Engineer: A tryptophan in a loop of our target, a DUF488 family protein, lies against several side chains of the starting nanobody.

Target: MPIRMKRIYAPIEAEDGKRVLVDRLWPRGVSKLEAKIDEWPKILTPSNELRKWYHQDMVAHWDEFKVRYMKELAAHPTELNDLRQLAVREQITLLTAAKEEQHNHVVILKQCLEQK

Starting binder: QVQLQESGGGLVQAGGSLRLSCAASGGSLRLTAMGWFRQAPGKEREFVAASFSSGGRTYYADSVRGRFTISRDNAKNTVYLEMNSLKPEDTAVYYCAAGFLDEDEYSREGMYLFWGQGTQVTVSS

Modelled complex:
């Protein structure tokens, strides 16, 4: 099944399937009850160190961020595989508060989940 | 979504014991923590104990350390709270909570994504 990506602030839709939050921090202004989050695999999000470094200059740091984040994901193969298996069995939507839609960590995570 | 079901509450005399259970169902990914909070009438909800799936680490509020023991059955996705040497001050509604939190967040109520409905524990003098 294609893995969906959307902002957590976008309306909840039935086609979301399992709603998986992939931000390290809980998004500002989002009620836990209303967000209907099914899974929150924080261990598969960028480390605080990596996130802070990347945000110092997202344009300049994007290429290196991809390499470093993929390396962090490789350190958690059981958790990554568990999420991959969920995505095989069911429709999932990866949720983030990030405003940048094309150059964010969720794009990288989705690519890693779709690899065999 | 993960659903939590508590059981085991009740009325007990001071000095007595109770065992609470909380079973998790409906989830797909492994929860990193399961634990217990309690709320006495007119007071804020407070942390009691937590168990983490990795490493078997457990954490306790100072007020219950040495008297309460938290344990986890990973095969059943169930956490237990053995409460011994109960005092009237332990009277509260006990809530099971669970989530995907880091170990240093164990006492932060807001980091637990899933909550049970609560079970009443009453300790009479």
């Amino acid at each position: 099944m294609p893995i969906r990506m959307k902002r957590i602030y976008a309306p909840i839709e039935a086609e979301d399937g399992k709603r998986v939050l992939v931000d390290r921090l809980w998004p500002r202004g989002v009620s836990k009850l209303e967000a209907k989050i099914d899974e929150w695999p924080k261990i598969l999000t960028p480390s605080n160190e990596l996130r802070k470094w990347y945000h110092q200059d997202m344009v300049a740091h994007w290429d290196e961020f991809k390499v470093r984040y993929m390396k962090e994901l490789a350190a958690h193969p059981t958790e990554l595989n568990d999420l991959r298996q969920l995505a095989v069995r069911e429709q999932i939507t990866l949720l983030t508060a990030a405003k940048e839609e094309q150059h964010n960590h969720v794009v990288i995570l989705k690519q890693c989940l779709e690899q065999k | 979504q993960v659903q939590l079901q508590e059981s085991g509450g009740g009325l007990v005399q001071a000095g007595g014991s109770l065992r609470l259970s909380c079973a998790a169902s409906g989830g797909s990914l492994r929860l990193t923590a399961m634990g217990w909070f309690r709320q006495a009438p007119g007071k804020e909800r407070e942390f009691v104990a937590a168990s983490f799936s990795s490493g078997g680490r457990t954490y306790y509020a100072d007020s219950v350390r040495g008297r309460f023991t938290i344990s986890r059955d990973n095969a059943k996705n169930t956490v237990y709270l053995e409460m011994n040497s109960l005092k009237p001050e332990d009277t509260a509604v006990y809530y099971c909570a669970a989530g995907f939190l880091d170990e240093d967040e164990y006492s932060r109520e807001g980091m637990y994504l899933f909550w049970g409905q609560g079970t009443q524990v009453t300790v009479s003098s």

Numbering is sequential along each chain, not by an antibody scheme. How does the binder sit?

Analyst: Its CDR3 residues F100, M111 and L113 meet that tryptophan, W40, while CDR1 reaches the target's E39 and a helix carrying D82, L83 and L86. All structures and outcomes here are computed, not measured. Each step is compared with the incumbent, the best design so far.

Engineer: Binder M111 rests against target W40. Does M111N weaken or strengthen the association?

Analyst: It greatly strengthens the predicted association and is carried forward. N111 hydrogen-bonds to and lies against target K42. Binder F100 gains a backbone hydrogen bond with K42 and contact with target P41, and binder T32 meets target E79, though CDR1 loses its backbone bonds to E39. The small amide probably lets CDR3 settle along the target loop.

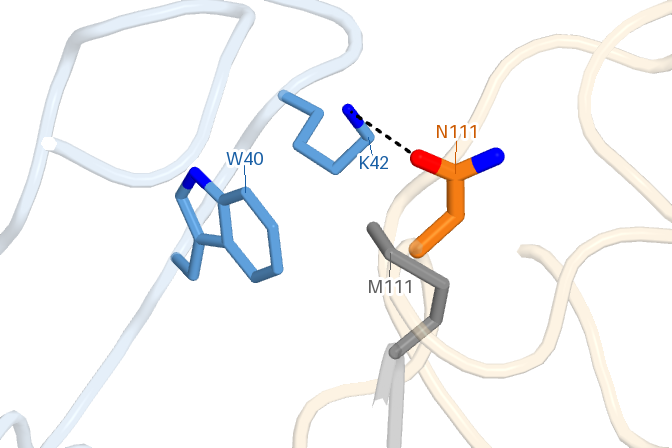
M111N beside target W40 and K42, with the old side chain gray, the new one orange and target residues blue. Dashes in these pictures mark polar contacts in a single prediction; some don't hold up in repeat predictions, and the text doesn't count them.

Engineer: S28, in CDR1, touches target L86. True or false: S28W would favor binding.

Analyst: False; it is predicted to disfavor binding heavily. No reliable pose emerges, perhaps because the indole is too bulky beside the helix.

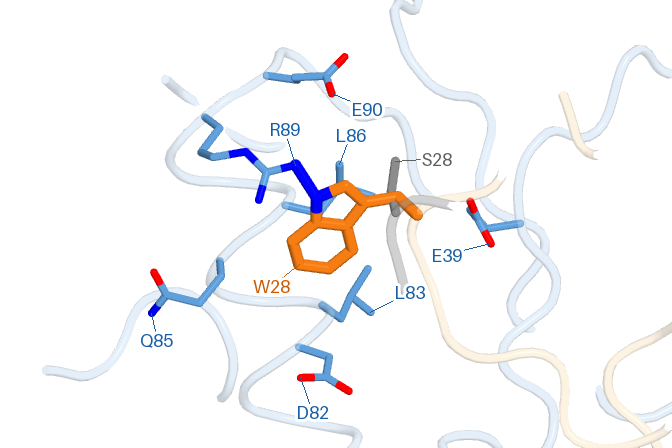
S28W with nearby target residues including E39, L86 and R89.

Engineer: Binder R30 forms a salt bridge with target D82 in the incumbent. Which way does affinity move with R30L?

Analyst: Sharply downward, in the prediction. L30 finds no lasting partner, and binder T32 leaves target E79. The charge pair likely holds CDR1 against the helix.

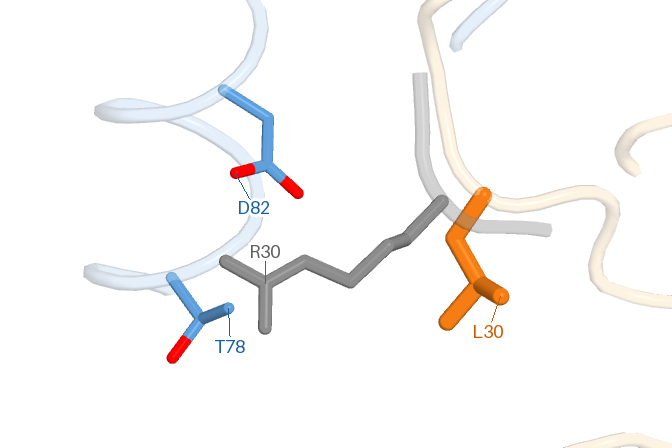
R30L near target T78 and D82.

Engineer: E105, in CDR3, makes salt bridges with target R24 and K42. Does E105Y weaken or strengthen binding?

Analyst: It weakens predicted binding severely, leaving no dependable pose. A neutral ring presumably cannot replace a carboxylate between these positive side chains.

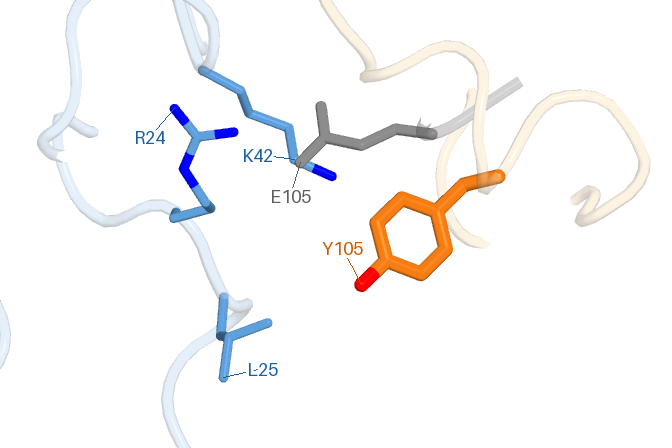
E105Y near target R24, L25 and K42.

Engineer: Now E105W, at that same salt-bridging position, comes with G110Y, where the binder's backbone hydrogen-bonds to target K32. True or false: the pair would favor binding.

Analyst: False; the prediction is far worse, with no trustworthy placement. Losing the acid could be enough, so G110Y cannot be judged separately.

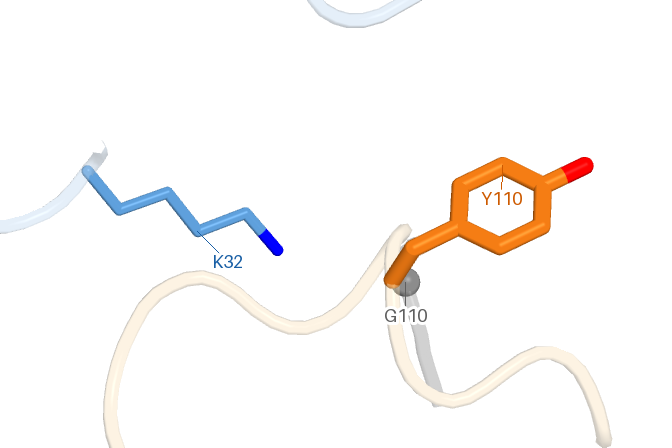
G110Y beside target K32.

Engineer: Binder L29 nestles among target E39, D82, L83 and L86. Where does affinity go with L29N?

Analyst: Predicted affinity falls steeply, and the pose becomes uncertain. Asparagine is close to leucine in size but polar, which suggests this partly greasy patch needs a hydrophobic side chain.

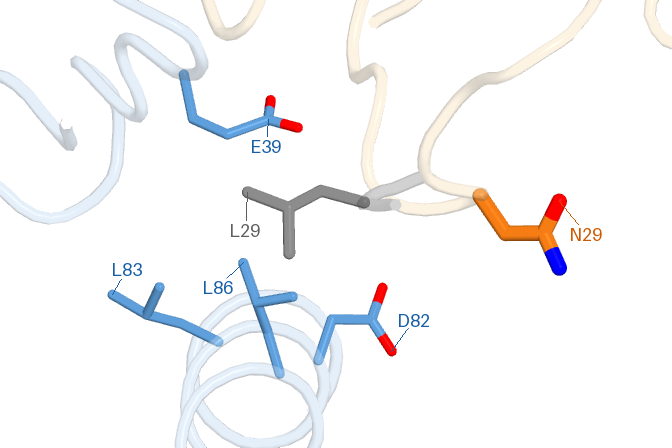
L29N laid onto the earlier design's pose, with target E39, D82, L83 and L86.

Engineer: Binder N111 hydrogen-bonds to target K42. Does N111L loosen or tighten the complex?

Analyst: It loosens the modelled complex considerably. L111 turns to target W40, as methionine did, while binder F100 loses its backbone bond with K42 and T32 loses target E79. Hydrophobic side chains here seem to favor the earlier arrangement.

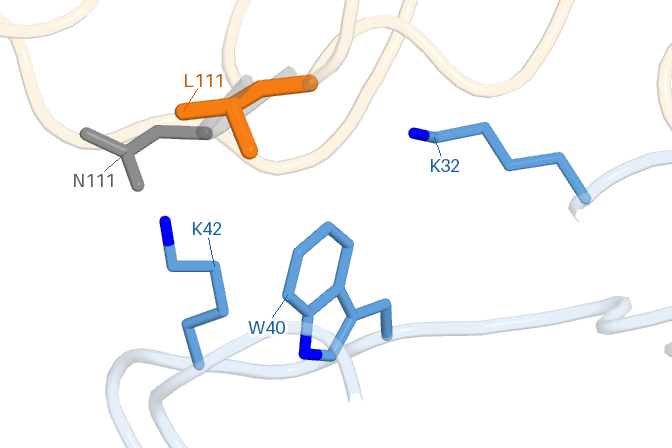
N111L with target K32, W40 and K42.

Engineer: In CDR3, D102 has a salt bridge with target R24, and E103 has no regular partner. True or false: D102H with E103D would favor binding.

Analyst: True, as predicted, and both mutations join the incumbent. H102 hydrogen-bonds to R24 and lies against it and target I43, while D103 stays unengaged. A ring offering both polarity and packing may explain the gain, but neither mutation is tested alone.

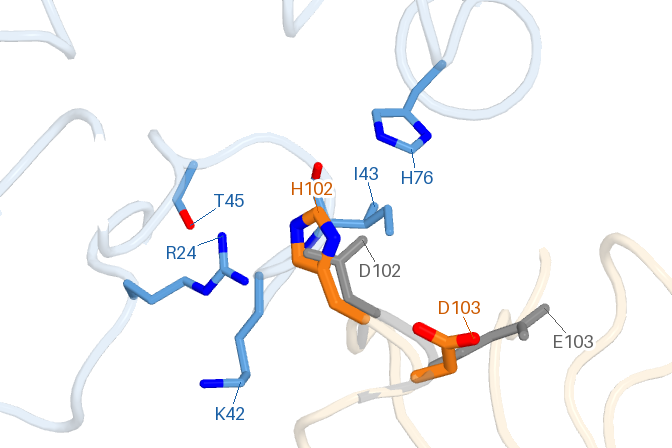
D102H and E103D, with target residues including R24, K42 and I43.

Engineer: Back to binder L29, set against target E39 and the helix. Which direction does affinity take with L29P?

Analyst: Far downward, by computation. P29 makes no sustained contact and the binder shifts: S28 leaves target L86, R30 loses target D82, and framework Q1 picks up target K36. Proline probably lacks leucine's reach and may distort CDR1.

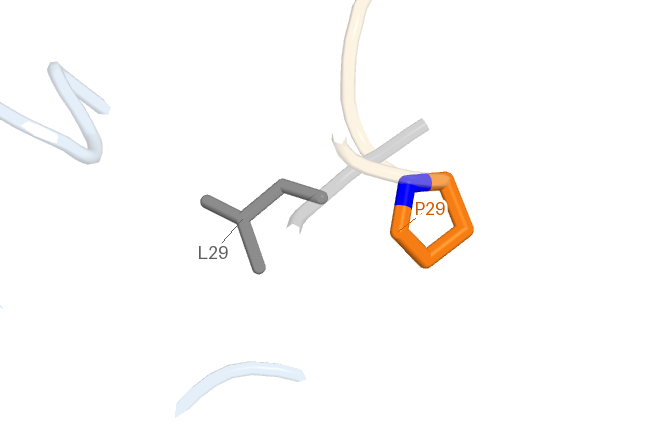
L29P, with the old binder laid onto the new pose and no target residue close enough to draw.

Engineer: Binder H102 hydrogen-bonds to target R24, and N111 to target K42. Does H102F with N111Y weaken or strengthen the association?

Analyst: The pair is expected to weaken it greatly, and no convincing pose remains. Both hydrogen-bonding groups change at once, so this step cannot apportion the loss.

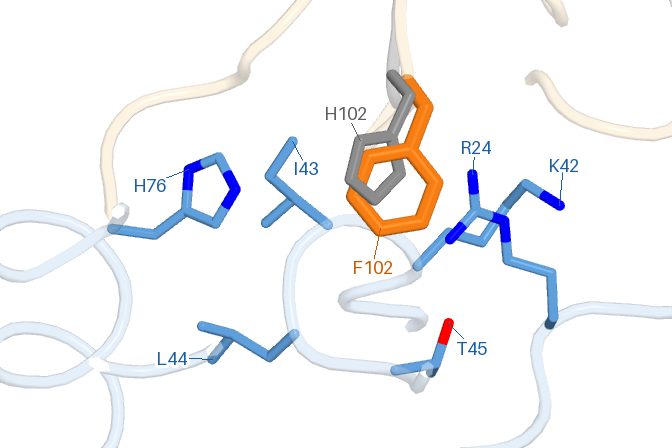
H102F laid onto the earlier design's pose, near target R24, K42 and I43.

Engineer: Binder S28 still touches target L86. True or false: S28T would favor binding.

Analyst: False; predicted binding is essentially unaffected, so serine stays. T28 trades the L86 contact for a hydrogen bond to target E39. Small hydroxyl side chains apparently fit about equally well.

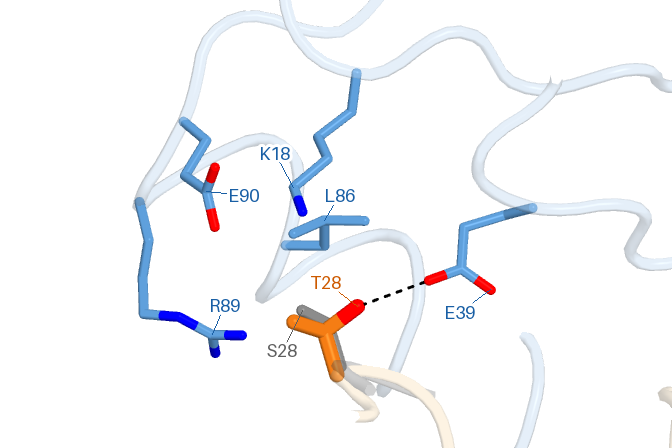
S28T with target residues including E39 and L86.

Engineer: Binder F100 lies on target E39, W40 and P41, with backbone bonds to K42 and I43, while binder E105 pairs with target R24 and K42. Where does affinity move with F100Y and E105D?

Analyst: Nowhere much, in the model, and neither is kept. Y100 retains those contacts and adds a hydrogen bond to E39, D105 keeps its salt bridges, and binder L29 loses target L83. Both swaps look conservative, though opposing effects could cancel.

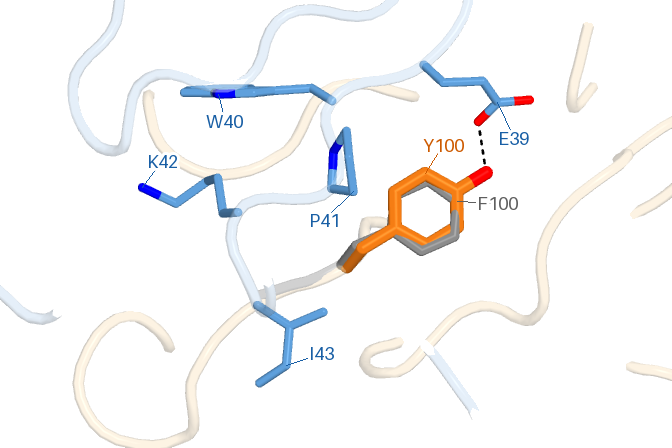
F100Y along the target loop from E39 to I43.

Engineer: Binder N111 is still hydrogen-bonded to target K42. Does N111K weaken or strengthen binding?

Analyst: It weakens computed binding drastically, and the binder has no settled position. Repulsion from K42 is plausible, as is excess length.

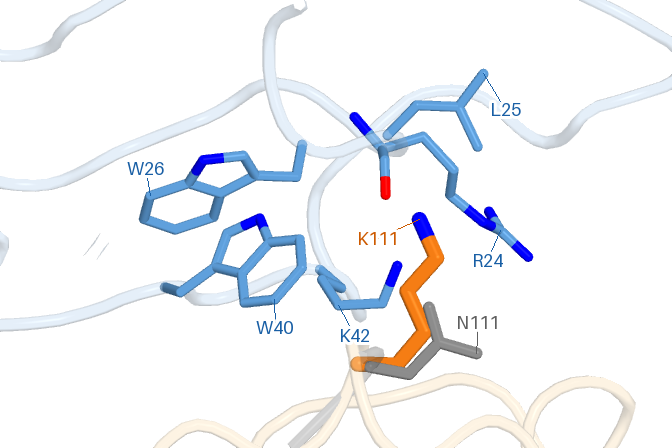
N111K laid onto the earlier design's pose, near target R24, W40 and K42.

Engineer: True or false: N111E, replacing that same partner of target K42, would favor binding.

Analyst: False; it too is predicted to be far worse, without a credible pose. Opposite charge does not rescue the position, so asparagine's short, neutral, polar side chain seems to be what fits.

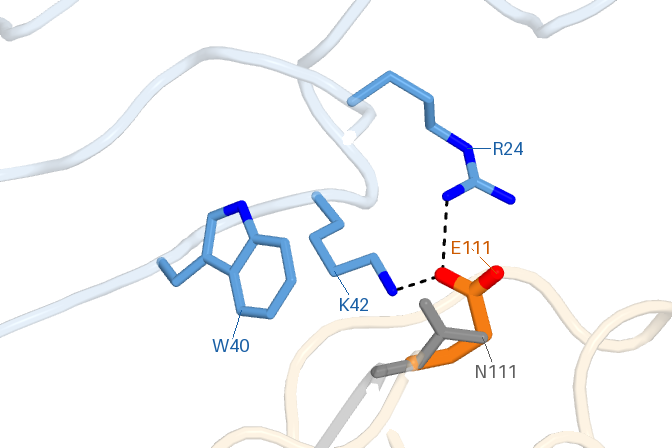
N111E near target R24, W40 and K42.

Engineer: Binder H102 hydrogen-bonds to target R24 and rests on it and I43. Which way does affinity go with H102F alone?

Analyst: Steeply downward, the prediction says. F102 lies against target R24, K42 and I43 but loses the hydrogen bond. Packing alone seems insufficient, since both aspartate and histidine give R24 a polar partner.

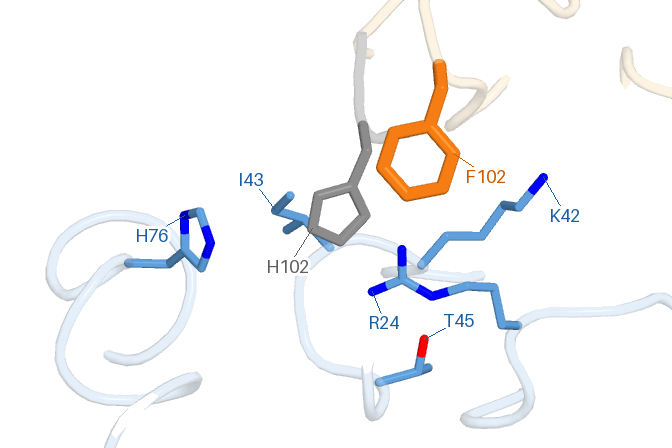
H102F among target residues including R24, K42 and I43.

Engineer: Binder F100 covers target E39, W40 and P41 and pairs its backbone with K42 and I43. Does F100I weaken or strengthen the association?

Analyst: It strengthens the predicted association and is kept. I100 leaves E39 and W40, sits against P41 and I43, and preserves the backbone bonds. Binder S28 regains its backbone bond to E39. A beta-branched side chain may suit this strand-like pairing.

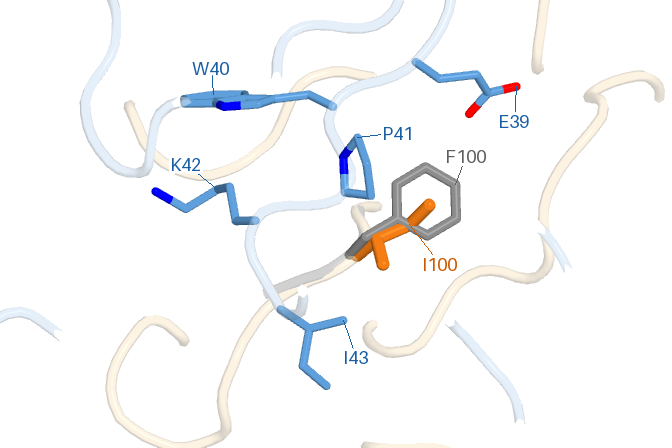
F100I beside target E39, W40, P41, K42 and I43.

Engineer: Which design comes out best overall?

Analyst: The one carrying M111N, D102H, E103D and F100I, predicted to bind far better than the start, with a confidently modelled interface.

Final binder: QVQLQESGGGLVQAGGSLRLSCAASGGSLRLTAMGWFRQAPGKEREFVAASFSSGGRTYYADSVRGRFTISRDNAKNTVYLEMNSLKPEDTAVYYCAAGILHDDEYSREGNYLFWGQGTQVTVSS

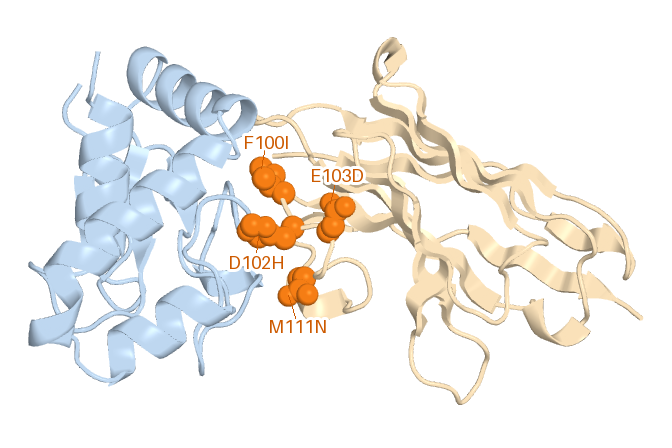
The whole final complex, target pale blue and binder pale orange, with side chains that differ from the start as orange spheres.

Engineer: What does this target want from a binder?

Analyst: The predictions favor a CDR3 fitted around target R24, K42 and I43: isoleucine at binder position 100 with its backbone paired to the loop, histidine at 102, an acid at 105 and asparagine at 111. Against the target helix, they favor a small residue at binder position 28, leucine at 29 and arginine at 30 for target D82.

They disfavor tryptophan at 28, asparagine or proline at 29, losing the charge at 30 or 105, phenylalanine at 102, and hydrophobic or charged residues at 111. Extra packing on target W40 appears to matter less than well-matched polar partners for R24 and K42.